The target is a bacterial T6SS transcription factor RovC-like DNA binding domain-containing protein: MRVTISSLQDVPPQGAVVTEYDRRHMTQYMRLLDAAGEGASWQEAAQIILGLDAQKEPERVRLVHDAHLERARWLSSEGYRQLAAGRTG

The starting binder is an antibody Fv: VH: EVQLVQSGAEVKKPGASVKVSCKASGYTITDYLMHWVRQAPGQGLEWIGHIFTGLGTTTYRRKFQGRVTMTADTSTSTVYMELSSLRSEDTAVYYCARGEMTELSLDYWGQGTLVTVSS VL: DVQVTQSPSSLSASVGDRVTITCRSSQSNTPLLGPPIISWYLHKPGKAPQLLIYENSNRASGVPDRFSGSGSGTDFTLTISSLQPEDFATYYCQQQRIKSSTFGQGTKVEIK

Computed backbone of the complex, before any changes:
Amino acid sequence: MRVTISSLQDVPPQGAVVTEYDRRHMTQYMRLLDAAGEGASWQEAAQIILGLDAQKEPERVRLVHDAHLERARWLSSEGYRQLAAGRTG
Amino acid sequence: EVQLVQSGAEVKKPGASVKVSCKASGYTITDYLMHWVRQAPGQGLEWIGHIFTGLGTTTYRRKFQGRVTMTADTSTSTVYMELSSLRSEDTAVYYCARGEMTELSLDYWGQGTLVTVSS
Amino acid sequence: DVQVTQSPSSLSASVGDRVTITCRSSQSNTPLLGPPIISWYLHKPGKAPQLLIYENSNRASGVPDRFSGSGSGTDFTLTISSLQPEDFATYYCQQQRIKSSTFGQGTKVEIK
């Protein structure tokens, strides 16, 4: 399933709880992690994965990219436990 | 329905260039990648690179860096691949294929364009 | 670059046989947050390749349920549970990333 560009916030909701925004953007988070591991620049990743024009608004686009990559790193190291543990209640 | 229709077969001499077109219909091309893949006689599939048609950004396999150029004309929904300094080893069928950005798969393919490089 | 190796390079089989093709990557394809990023294609001479399986185990639209994909880490498998006459073809696995894509060398499935 593809998330449209129009649903992307500049900064994901922050905090220690996996949010609905996170769940809707999980594929983009995965692709950002993969791109970083492949050595892609923030411009390449933002343009290809997030559909943002890094030439038009470079400072904003970098902020959006970095915020989502940072959230993705938290999800990969910590937050994924909530995805598996969402049924323990 | 998604369709990718490529330009016709080409015969070229070594050292020349070839430009293959891929006209897309049935979807919004600026939302997808367009990949180019070739198959030389008796060989497997070989990825050349892709272009994100919405922004015009390209990534080329290192082997082709400096010889390949991919462009898009969104007004005609057409993507082009140009390969220069042709050699006999470039004889192949060239395919365009639509790339799913999230699933990273090539879900629709053009019919292929045979490019023959001979002296 | 990621190396992707298929085995076997070719095989002979009869209609009705169970066929298994393996694909090995030099790098792990199992991201922590989602399914493996491996696709499988069918290719017949004179025709365009056809997507069979994406994200390791999801069948593409119109692909019969006799085709299934599985695996994790570096080892992935395409299985055809009961080979049909139209399944004699060359099969390719593919690992696709943002800055690179690699196809396996192909596995030719021939009639015995």
């Amino acid at each position: 399933m593809r998330v449209t560009i129009s649903s992307l916030q500049d900064v994901p909701p922050q905090g220690a709880v996996v949010t609905e925004y996170d769940r809707r953007h999980m594929t983009q988070y995965m692709r950002l992690l993969d791109a970083a591991g492949e050595g892609a620049s923030w411009q390449e990743a933002a343009q290809i994965i997030l559909g943002l024009d890094a030439q038009k608004e470079p400072e904003r686009v970098r902020l959006v990219h970095d915020a989502h990559l940072e959230r993705a790193r938290w999800l990969s190291s910590e937050g994924y436990r909530q995805l598996a543990a969402g049924r323990t209640g | 329905e998604v369709q990718l229709v490529q330009s016709g077969a080409e015969v070229k001499k070594p050292g020349a260039s070839v430009k293959v077109s891929c006209k897309a219909s049935g979807y919004t091309i600026t939302d997808y990648l367009m990949h180019w893949v070739r198959q030389a006689p008796g060989q497997g599939l070989e990825w050349i690179g892709h272009i994100f048609t919405g922004l015009g950004t390209t990534t080329y396999r290192r082997k082709f860096q400096g010889r390949v150029t991919m462009t898009a004309d969104t007004s005609t929904s057409t993507v082009y691949m140009e390969l220069s300094s042709l050699r006999s080893e470039d004889t192949a069928v060239y395919y365009c294929a639509r790339g799913e950005m999230t699933e990273l798969s090539l879900d629709y393919w053009g019919q292929g364009t045979l490019v023959t490089v001979s002296s | 670059d990621v190396q992707v190796t298929q085995s076997p390079s070719s095989l002979s089989a009869s209609v009705g046989d169970r066929v298994t093709i393996t694909c090995r990557s030099s790098q792990s394809n199992t991201p922590l947050l989602g399914p493996p990023i491996i696709s499988w294609y069918l290719h017949k001479p004179g025709k365009a390749p056809q997507l069979l399986i994406y994200e390791n185990s999801n069948r593409a639209s119109g692909v019969p349920d006799r085709f299934s994909g599985s695996g994790s880490g570096t080892d992935f498998t395409l299985t055809i549970s009961s080979l049909q006459p139209e399944d004699f073809a060359t099969y390719y696995c593919q690992q696709q990333r943002i800055k690179s894509s690699t196809f396996g060398q192909g596995t030719k499935v021939e009639i015995k």

The site is mostly helical. On the target, R31 and the acidic D34, E38 and E44 offer polar partners, while M30, A35, I48, I49 and L75 supply nonpolar surface. Binder residues are marked heavy or light, and numbering is sequential along each chain rather than by an antibody scheme. Nothing here has been assayed, and all structures and effects on binding are model predictions.

The first mutant makes two replacements in CDR-L1, P to G at light position 31 and P to I at light position 35. Light P31 has no stable target contact, and light P35 only grazes target M30. With both in place, the target is predicted to be engaged better than by the starting design, and this mutant becomes the current lead. Light G31 and I35 merely brush target S76 and M30, respectively. Elsewhere, light Q27 and R97 gain contacts with target D34, heavy L33 meets target I48, and light L32 leaves target S76. Removing the prolines may let the loop settle differently, although neither replacement can be credited alone.

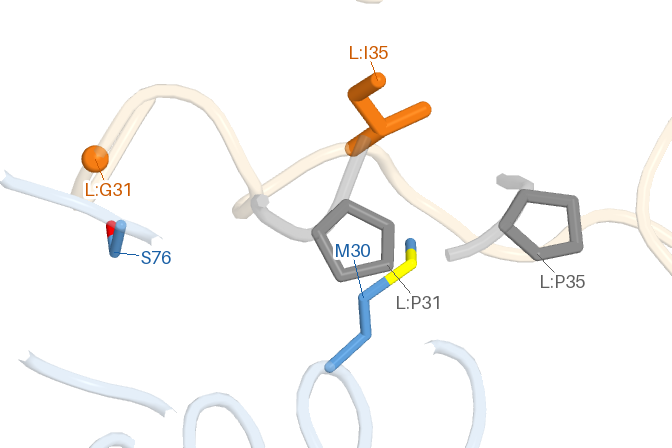
Light P31 to G and P35 to I near target M30 and S76, with the old binder laid onto the new pose (old side chains gray, new ones orange, target residues blue). The close-ups each come from a single predicted structure, whose polar contacts are dashed; the text counts only contacts that most of the models share.

The next replacement is L to I at heavy position 33, where leucine rests against target I48. When it is introduced into the current lead, predicted binding holds steady, and the lead is unchanged. Isoleucine keeps the same contact, suggesting that either branching pattern fits.

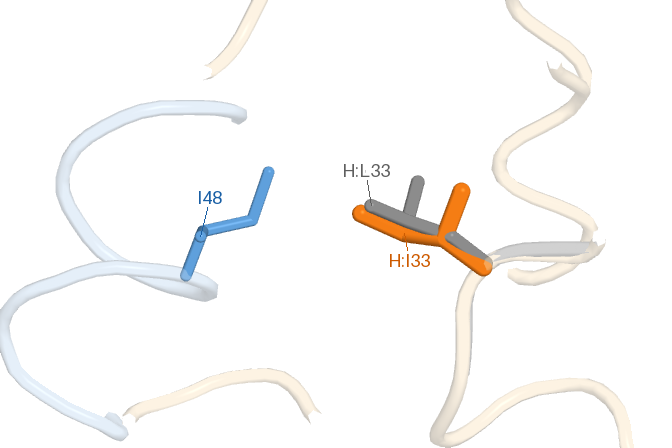
Heavy L33 to I beside target I48, with the old binder laid onto the new pose.

K to H at light position 99 replaces a CDR-L3 lysine that forms a salt bridge with target E44, lies against target E38 and A40, and makes a backbone hydrogen bond to that E38. The modelled binder holds the target less firmly, so lysine stays. Histidine touches target A40 and hydrogen-bonds to target E44, but loses the salt bridge and the target E38 contacts. A shorter, mostly neutral side chain probably suits this acidic patch less well, despite new salt bridges from heavy E100 and E103 to target R2.

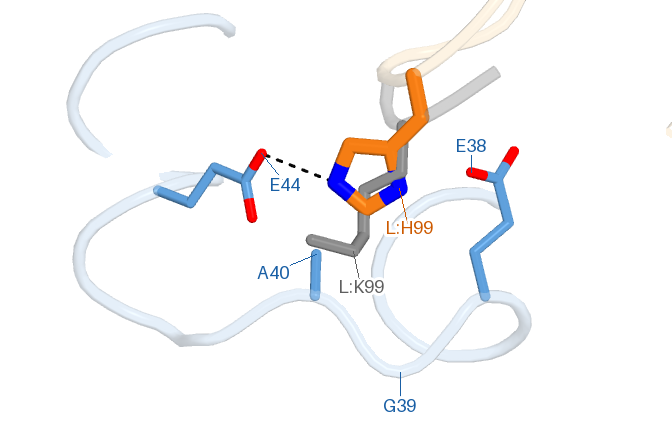
Light K99 to H, with target E38, G39, A40 and E44.

S to G at light position 100 removes a serine that hydrogen-bonds to target E38 through both backbone and side chain. Predicted affinity falls far below that of the current lead, which is kept. The mutant cannot be placed reliably on the target. Loss of the hydroxyl or added backbone flexibility could be responsible.

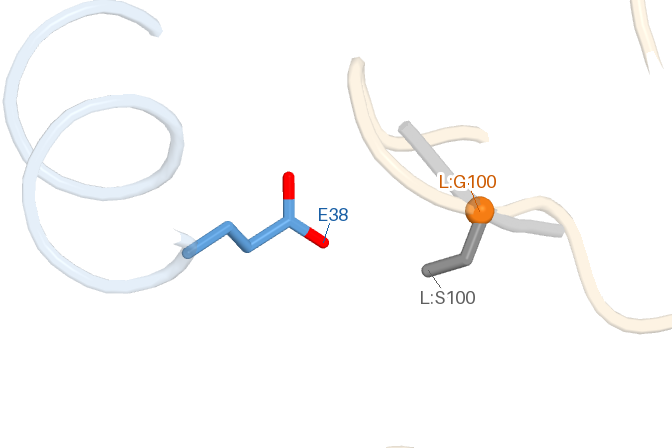
Light S100 to G beside target E38.

Another mutant combines I to E at light position 37 with R to D at light position 97. The isoleucine contacts target M30 and R31, while the arginine lies along target D34 and E38 and pairs with the charge of the former. Computed binding weakens sharply, and neither replacement is retained. No dependable pose emerges. Acidic groups beside a methionine and a cluster of carboxylates are plausibly unfavorable, but their effects cannot be separated.

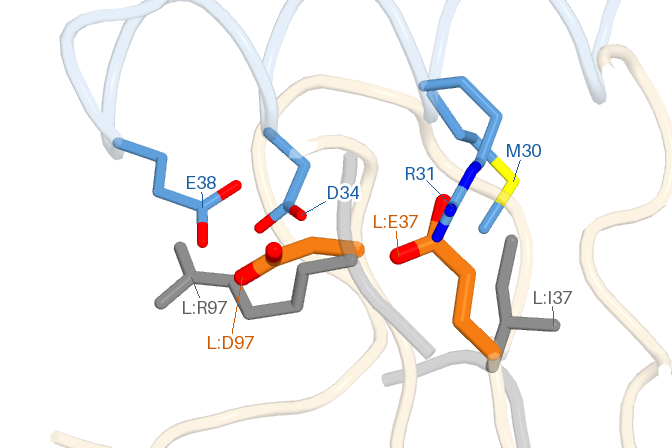
Light I37 to E and R97 to D, laid onto the earlier pose, with target M30, R31, D34 and E38.

S to A at light position 100 again alters the serine bonded to target E38. For this mutant, the predicted strength of binding shrinks greatly, and serine stays. The pose is again unresolved. Alanine lacks glycine's flexibility yet fares similarly, which points to the missing hydroxyl as the shared cause.

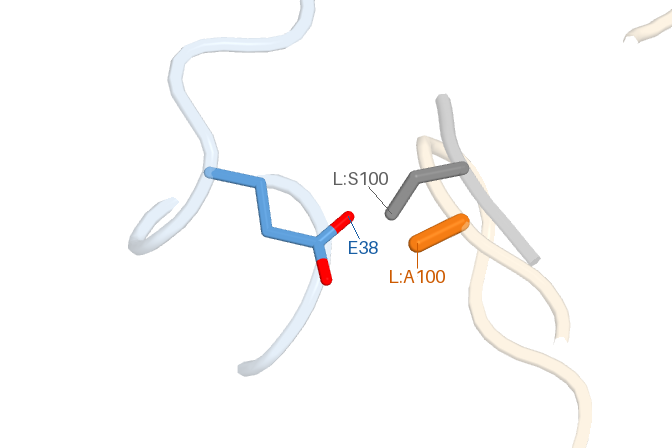
Light S100 to A beside target E38.

L to N at heavy position 104 is paired with I to R at light position 35. The leucine rests on target R31, and the isoleucine skims target M30. With these in place, the target is predicted to be engaged far worse than by the current lead, and the pair is dropped. No reliable contacts can be assigned. Both replacements exchange nonpolar side chains for polar ones, and either might account for the loss.

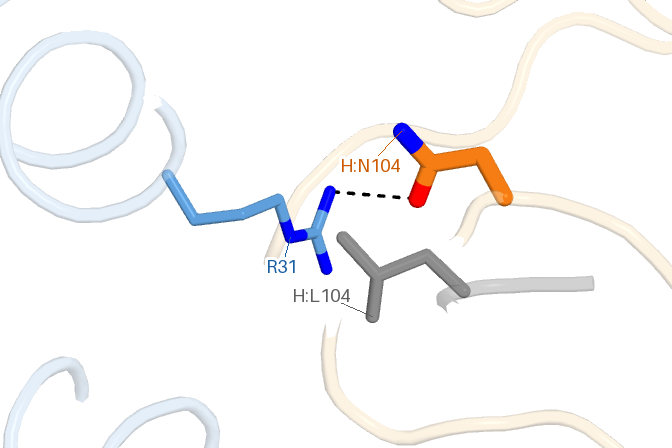
Heavy L104 to N beside target R31.

L to A at heavy position 104 shortens the same leucine on target R31. When it enters the current lead, modelled binding holds steady, and the lead keeps leucine. Alanine still touches target R31. Heavy M101 gains a backbone hydrogen bond to that arginine, while heavy F52 loses target Q47 and I48. Bulk therefore seems unnecessary here, so the preceding loss more likely reflects asparagine's polarity or the arginine at light position 35.

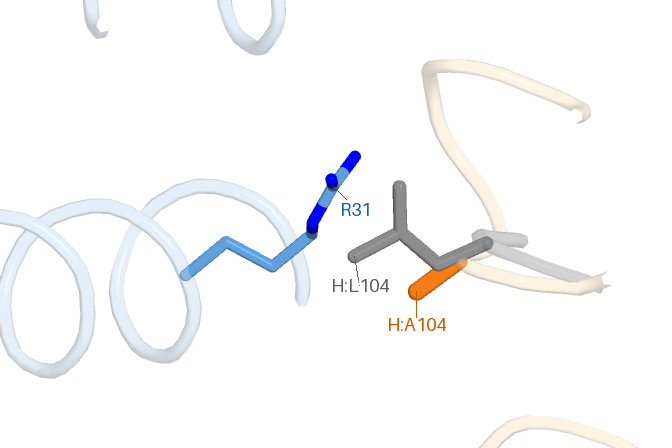
Heavy L104 to A beside target R31.

F to S at heavy position 52 removes a CDR-H2 ring lying against target Q47 and I48. The binder is expected to hold the target about as firmly, and the current lead stands. Serine makes no lasting contact, which suggests that the ring contributes little despite touching the target.

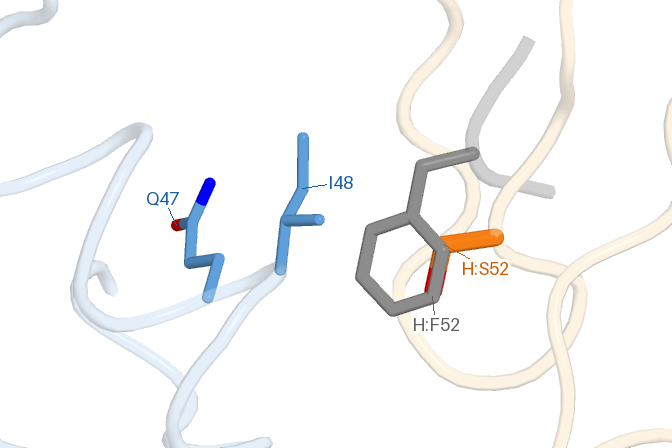
Heavy F52 to S, with target Q47 and I48.

L to V at heavy position 104 comes with R to S at light position 97. The leucine contacts target R31, and the arginine contacts target D34 and E38. Predicted affinity is greatly diminished, and both replacements are discarded. The complex has no trustworthy pose. Since heavy position 104 tolerates alanine, loss of the arginine is the likelier cause, although valine's branching could also matter.

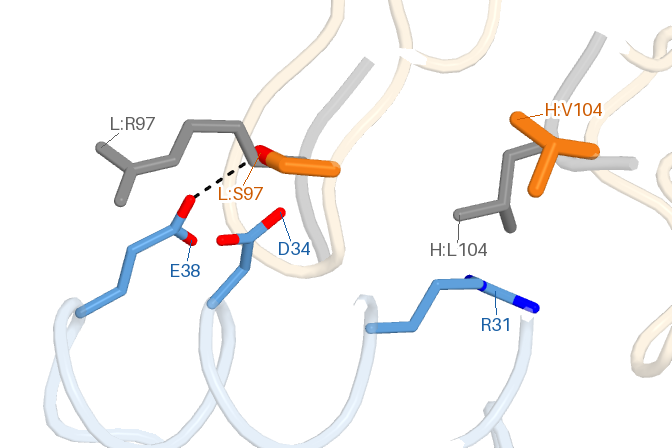
Heavy L104 to V and light R97 to S, with target R31, D34 and E38.

G to R at light position 31 puts a long side chain where glycine grazes target S76. Modelled binding weakens, so glycine remains. The arginine only brushes target D34. Light Q27 loses its hydrogen bond to that aspartate and light I98 leaves target A35, although CDR-H2 gains contacts around target E44. Glycine may permit a loop shape that arginine, and perhaps the original proline, disfavors.

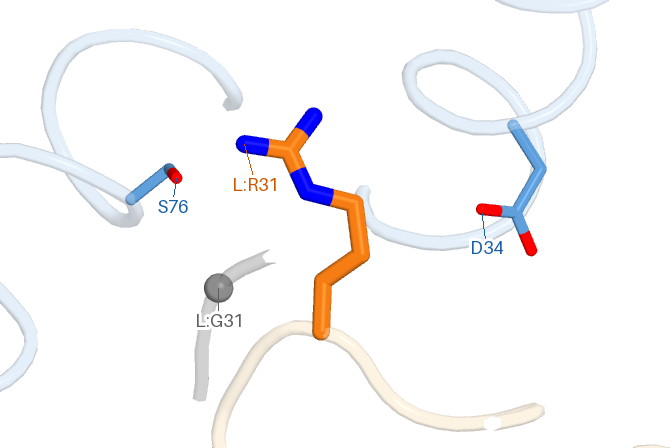
Light G31 to R near target D34 and S76, with the old binder laid onto the new pose.

I to N at light position 98 changes a residue nestled against target A35, I48 and I49, with a backbone hydrogen bond to target E38. The computed strength of binding shrinks drastically, and the replacement is rejected. No credible pose is obtained. A polar amide is probably poorly accommodated in this hydrophobic patch.

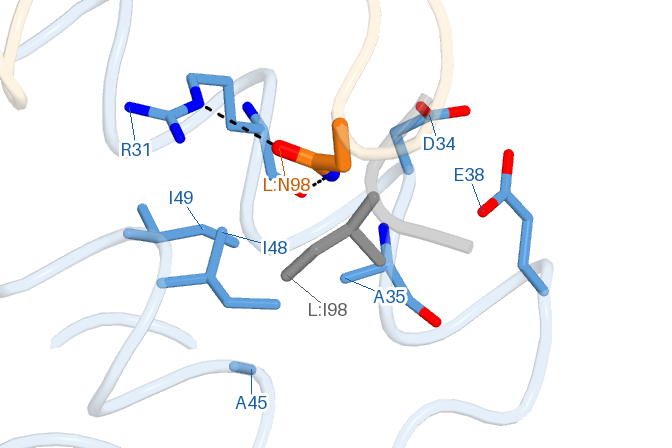
Light I98 to N among target residues including A35, E38, I48 and I49.

L to R at light position 32 is combined with R to S at light position 97. In the current lead, the leucine touches target Y80 and the arginine touches target D34 and E38. With this pair, the target is predicted to be engaged far worse, and the lead is unchanged. New contacts cannot be established. Every mutant lacking light R97 has fared badly, suggesting that its positive charge matters, though each also carries a second replacement.

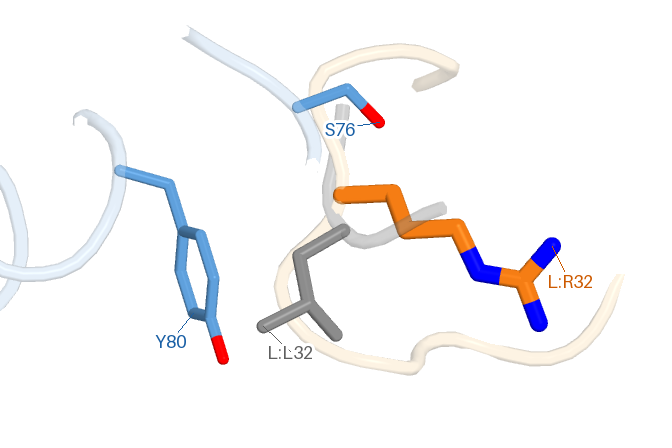
Light L32 to R, with target S76 and Y80.

I to L at light position 98 reshapes the side chain facing target A35, I48 and I49. When it is introduced, predicted binding improves, and this mutant becomes the current lead. Leucine preserves those contacts and the backbone bond to target E38, and also reaches target E44 and A45. Together with the asparagine result, this suggests a patch that needs a nonpolar side chain and is better filled by one branching farther from the backbone.

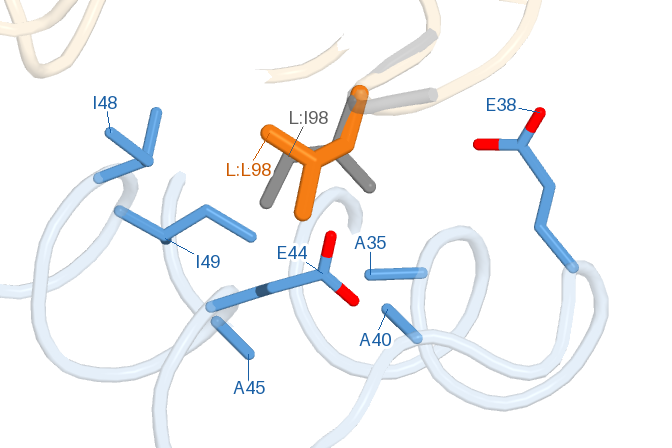
Light I98 to L among target A35, E38, A40, E44, A45, I48 and I49.

I to D at light position 37 replaces an isoleucine resting on target M30. The modelled binder holds the target less firmly, and isoleucine is kept. Aspartate finds no steady partner, light Q27 loses its bond to target D34, and the CDR-H2 contacts shift. A short, charged side chain probably cannot substitute for nonpolar packing, which may also apply to the earlier glutamate here.

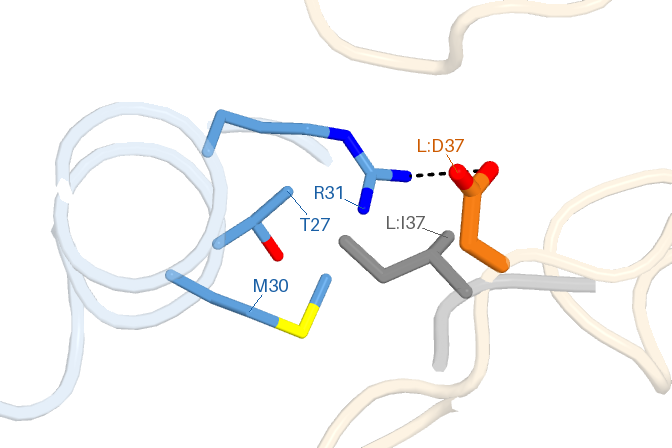
Light I37 to D, with target T27, M30 and R31.

E to T at heavy position 103 alters a CDR-H3 glutamate in marginal contact with target R2 and R31. Predicted affinity improves, and the mutant takes over as the current lead. Threonine makes a backbone hydrogen bond to target R31. Heavy F52 regains target Q47, and heavy L55 moves from target D53 toward target Q43 and E44. Because the new bond uses the backbone, threonine may act by adjusting the loop's conformation.

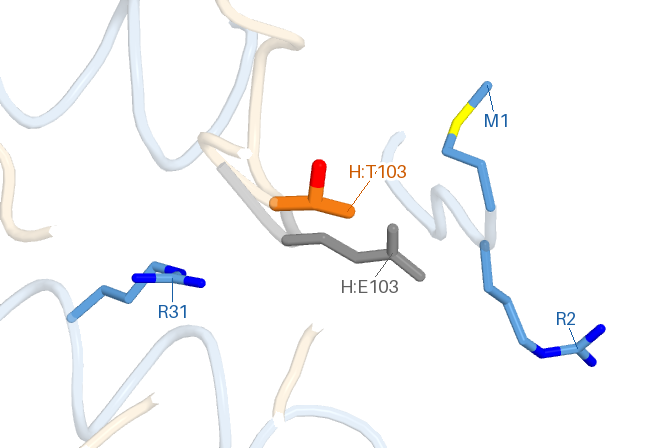
Heavy E103 to T, with target M1, R2 and R31.

L to I at light position 32 changes a leucine that now sits among target M26, M30, L75 and S76, with a backbone hydrogen bond to the serine. Computed binding weakens, and leucine stays. Isoleucine has no persistent contact. Light L33 takes over the nonpolar patch, but light T30 and L33 lose their backbone bonds to target S76. Branching near the backbone may displace the loop.

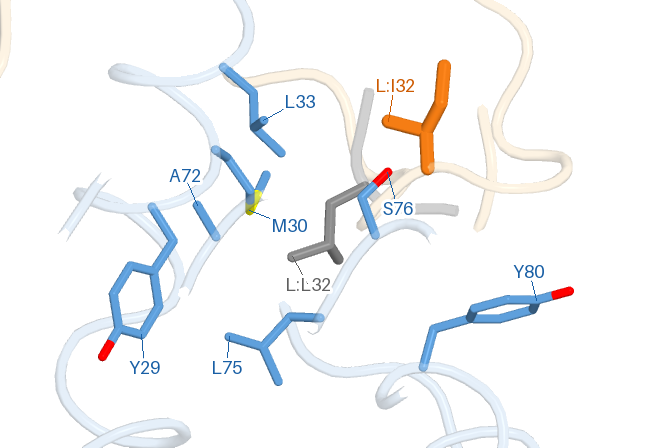
Light L32 to I near target residues including M30, L75, S76 and Y80.

The best design overall carries light G31, I35 and L98 with heavy T103, and is predicted to bind far better than the start: VH: EVQLVQSGAEVKKPGASVKVSCKASGYTITDYLMHWVRQAPGQGLEWIGHIFTGLGTTTYRRKFQGRVTMTADTSTSTVYMELSSLRSEDTAVYYCARGEMTTLSLDYWGQGTLVTVSS VL: DVQVTQSPSSLSASVGDRVTITCRSSQSNTGLLGIPIISWYLHKPGKAPQLLIYENSNRASGVPDRFSGSGSGTDFTLTISSLQPEDFATYYCQQQRLKSSTFGQGTKVEIK

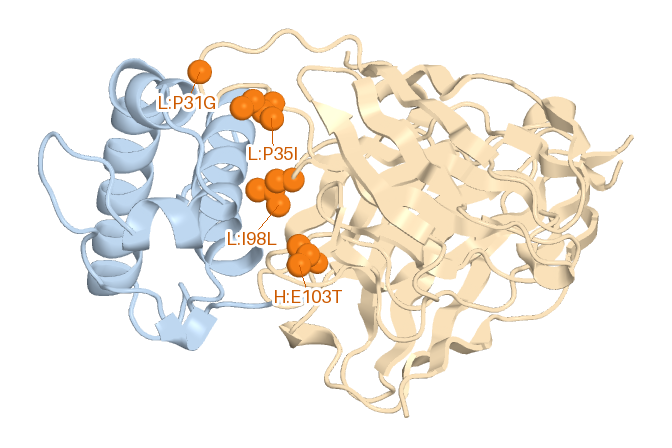
The final complex, with the target pale blue, the binder pale orange and side chains that differ from the start as orange spheres.

The predictions favor a binder anchored by CDR-L3. Light position 98 needs a nonpolar side chain against target A35, A45 and I48, with leucine preferred over isoleucine. Around it, light S100 offers a hydroxyl to target E38, light K99 pairs with target E44, and light R97 probably helps by complementing target D34 and E38. In CDR-L1, they favor glycine at light position 31, leucine at light 32 and isoleucine at light 37, the latter two covering target M30. In CDR-H3, threonine is preferred over glutamate at heavy position 103, beside target R31. Heavy positions 33, 52 and 104 tolerate isoleucine, serine and alanine, respectively. The predictions argue against removing the hydroxyl or positive charges facing the acidic patch, putting polar groups on the hydrophobic surfaces, and treating leucine and isoleucine as interchangeable.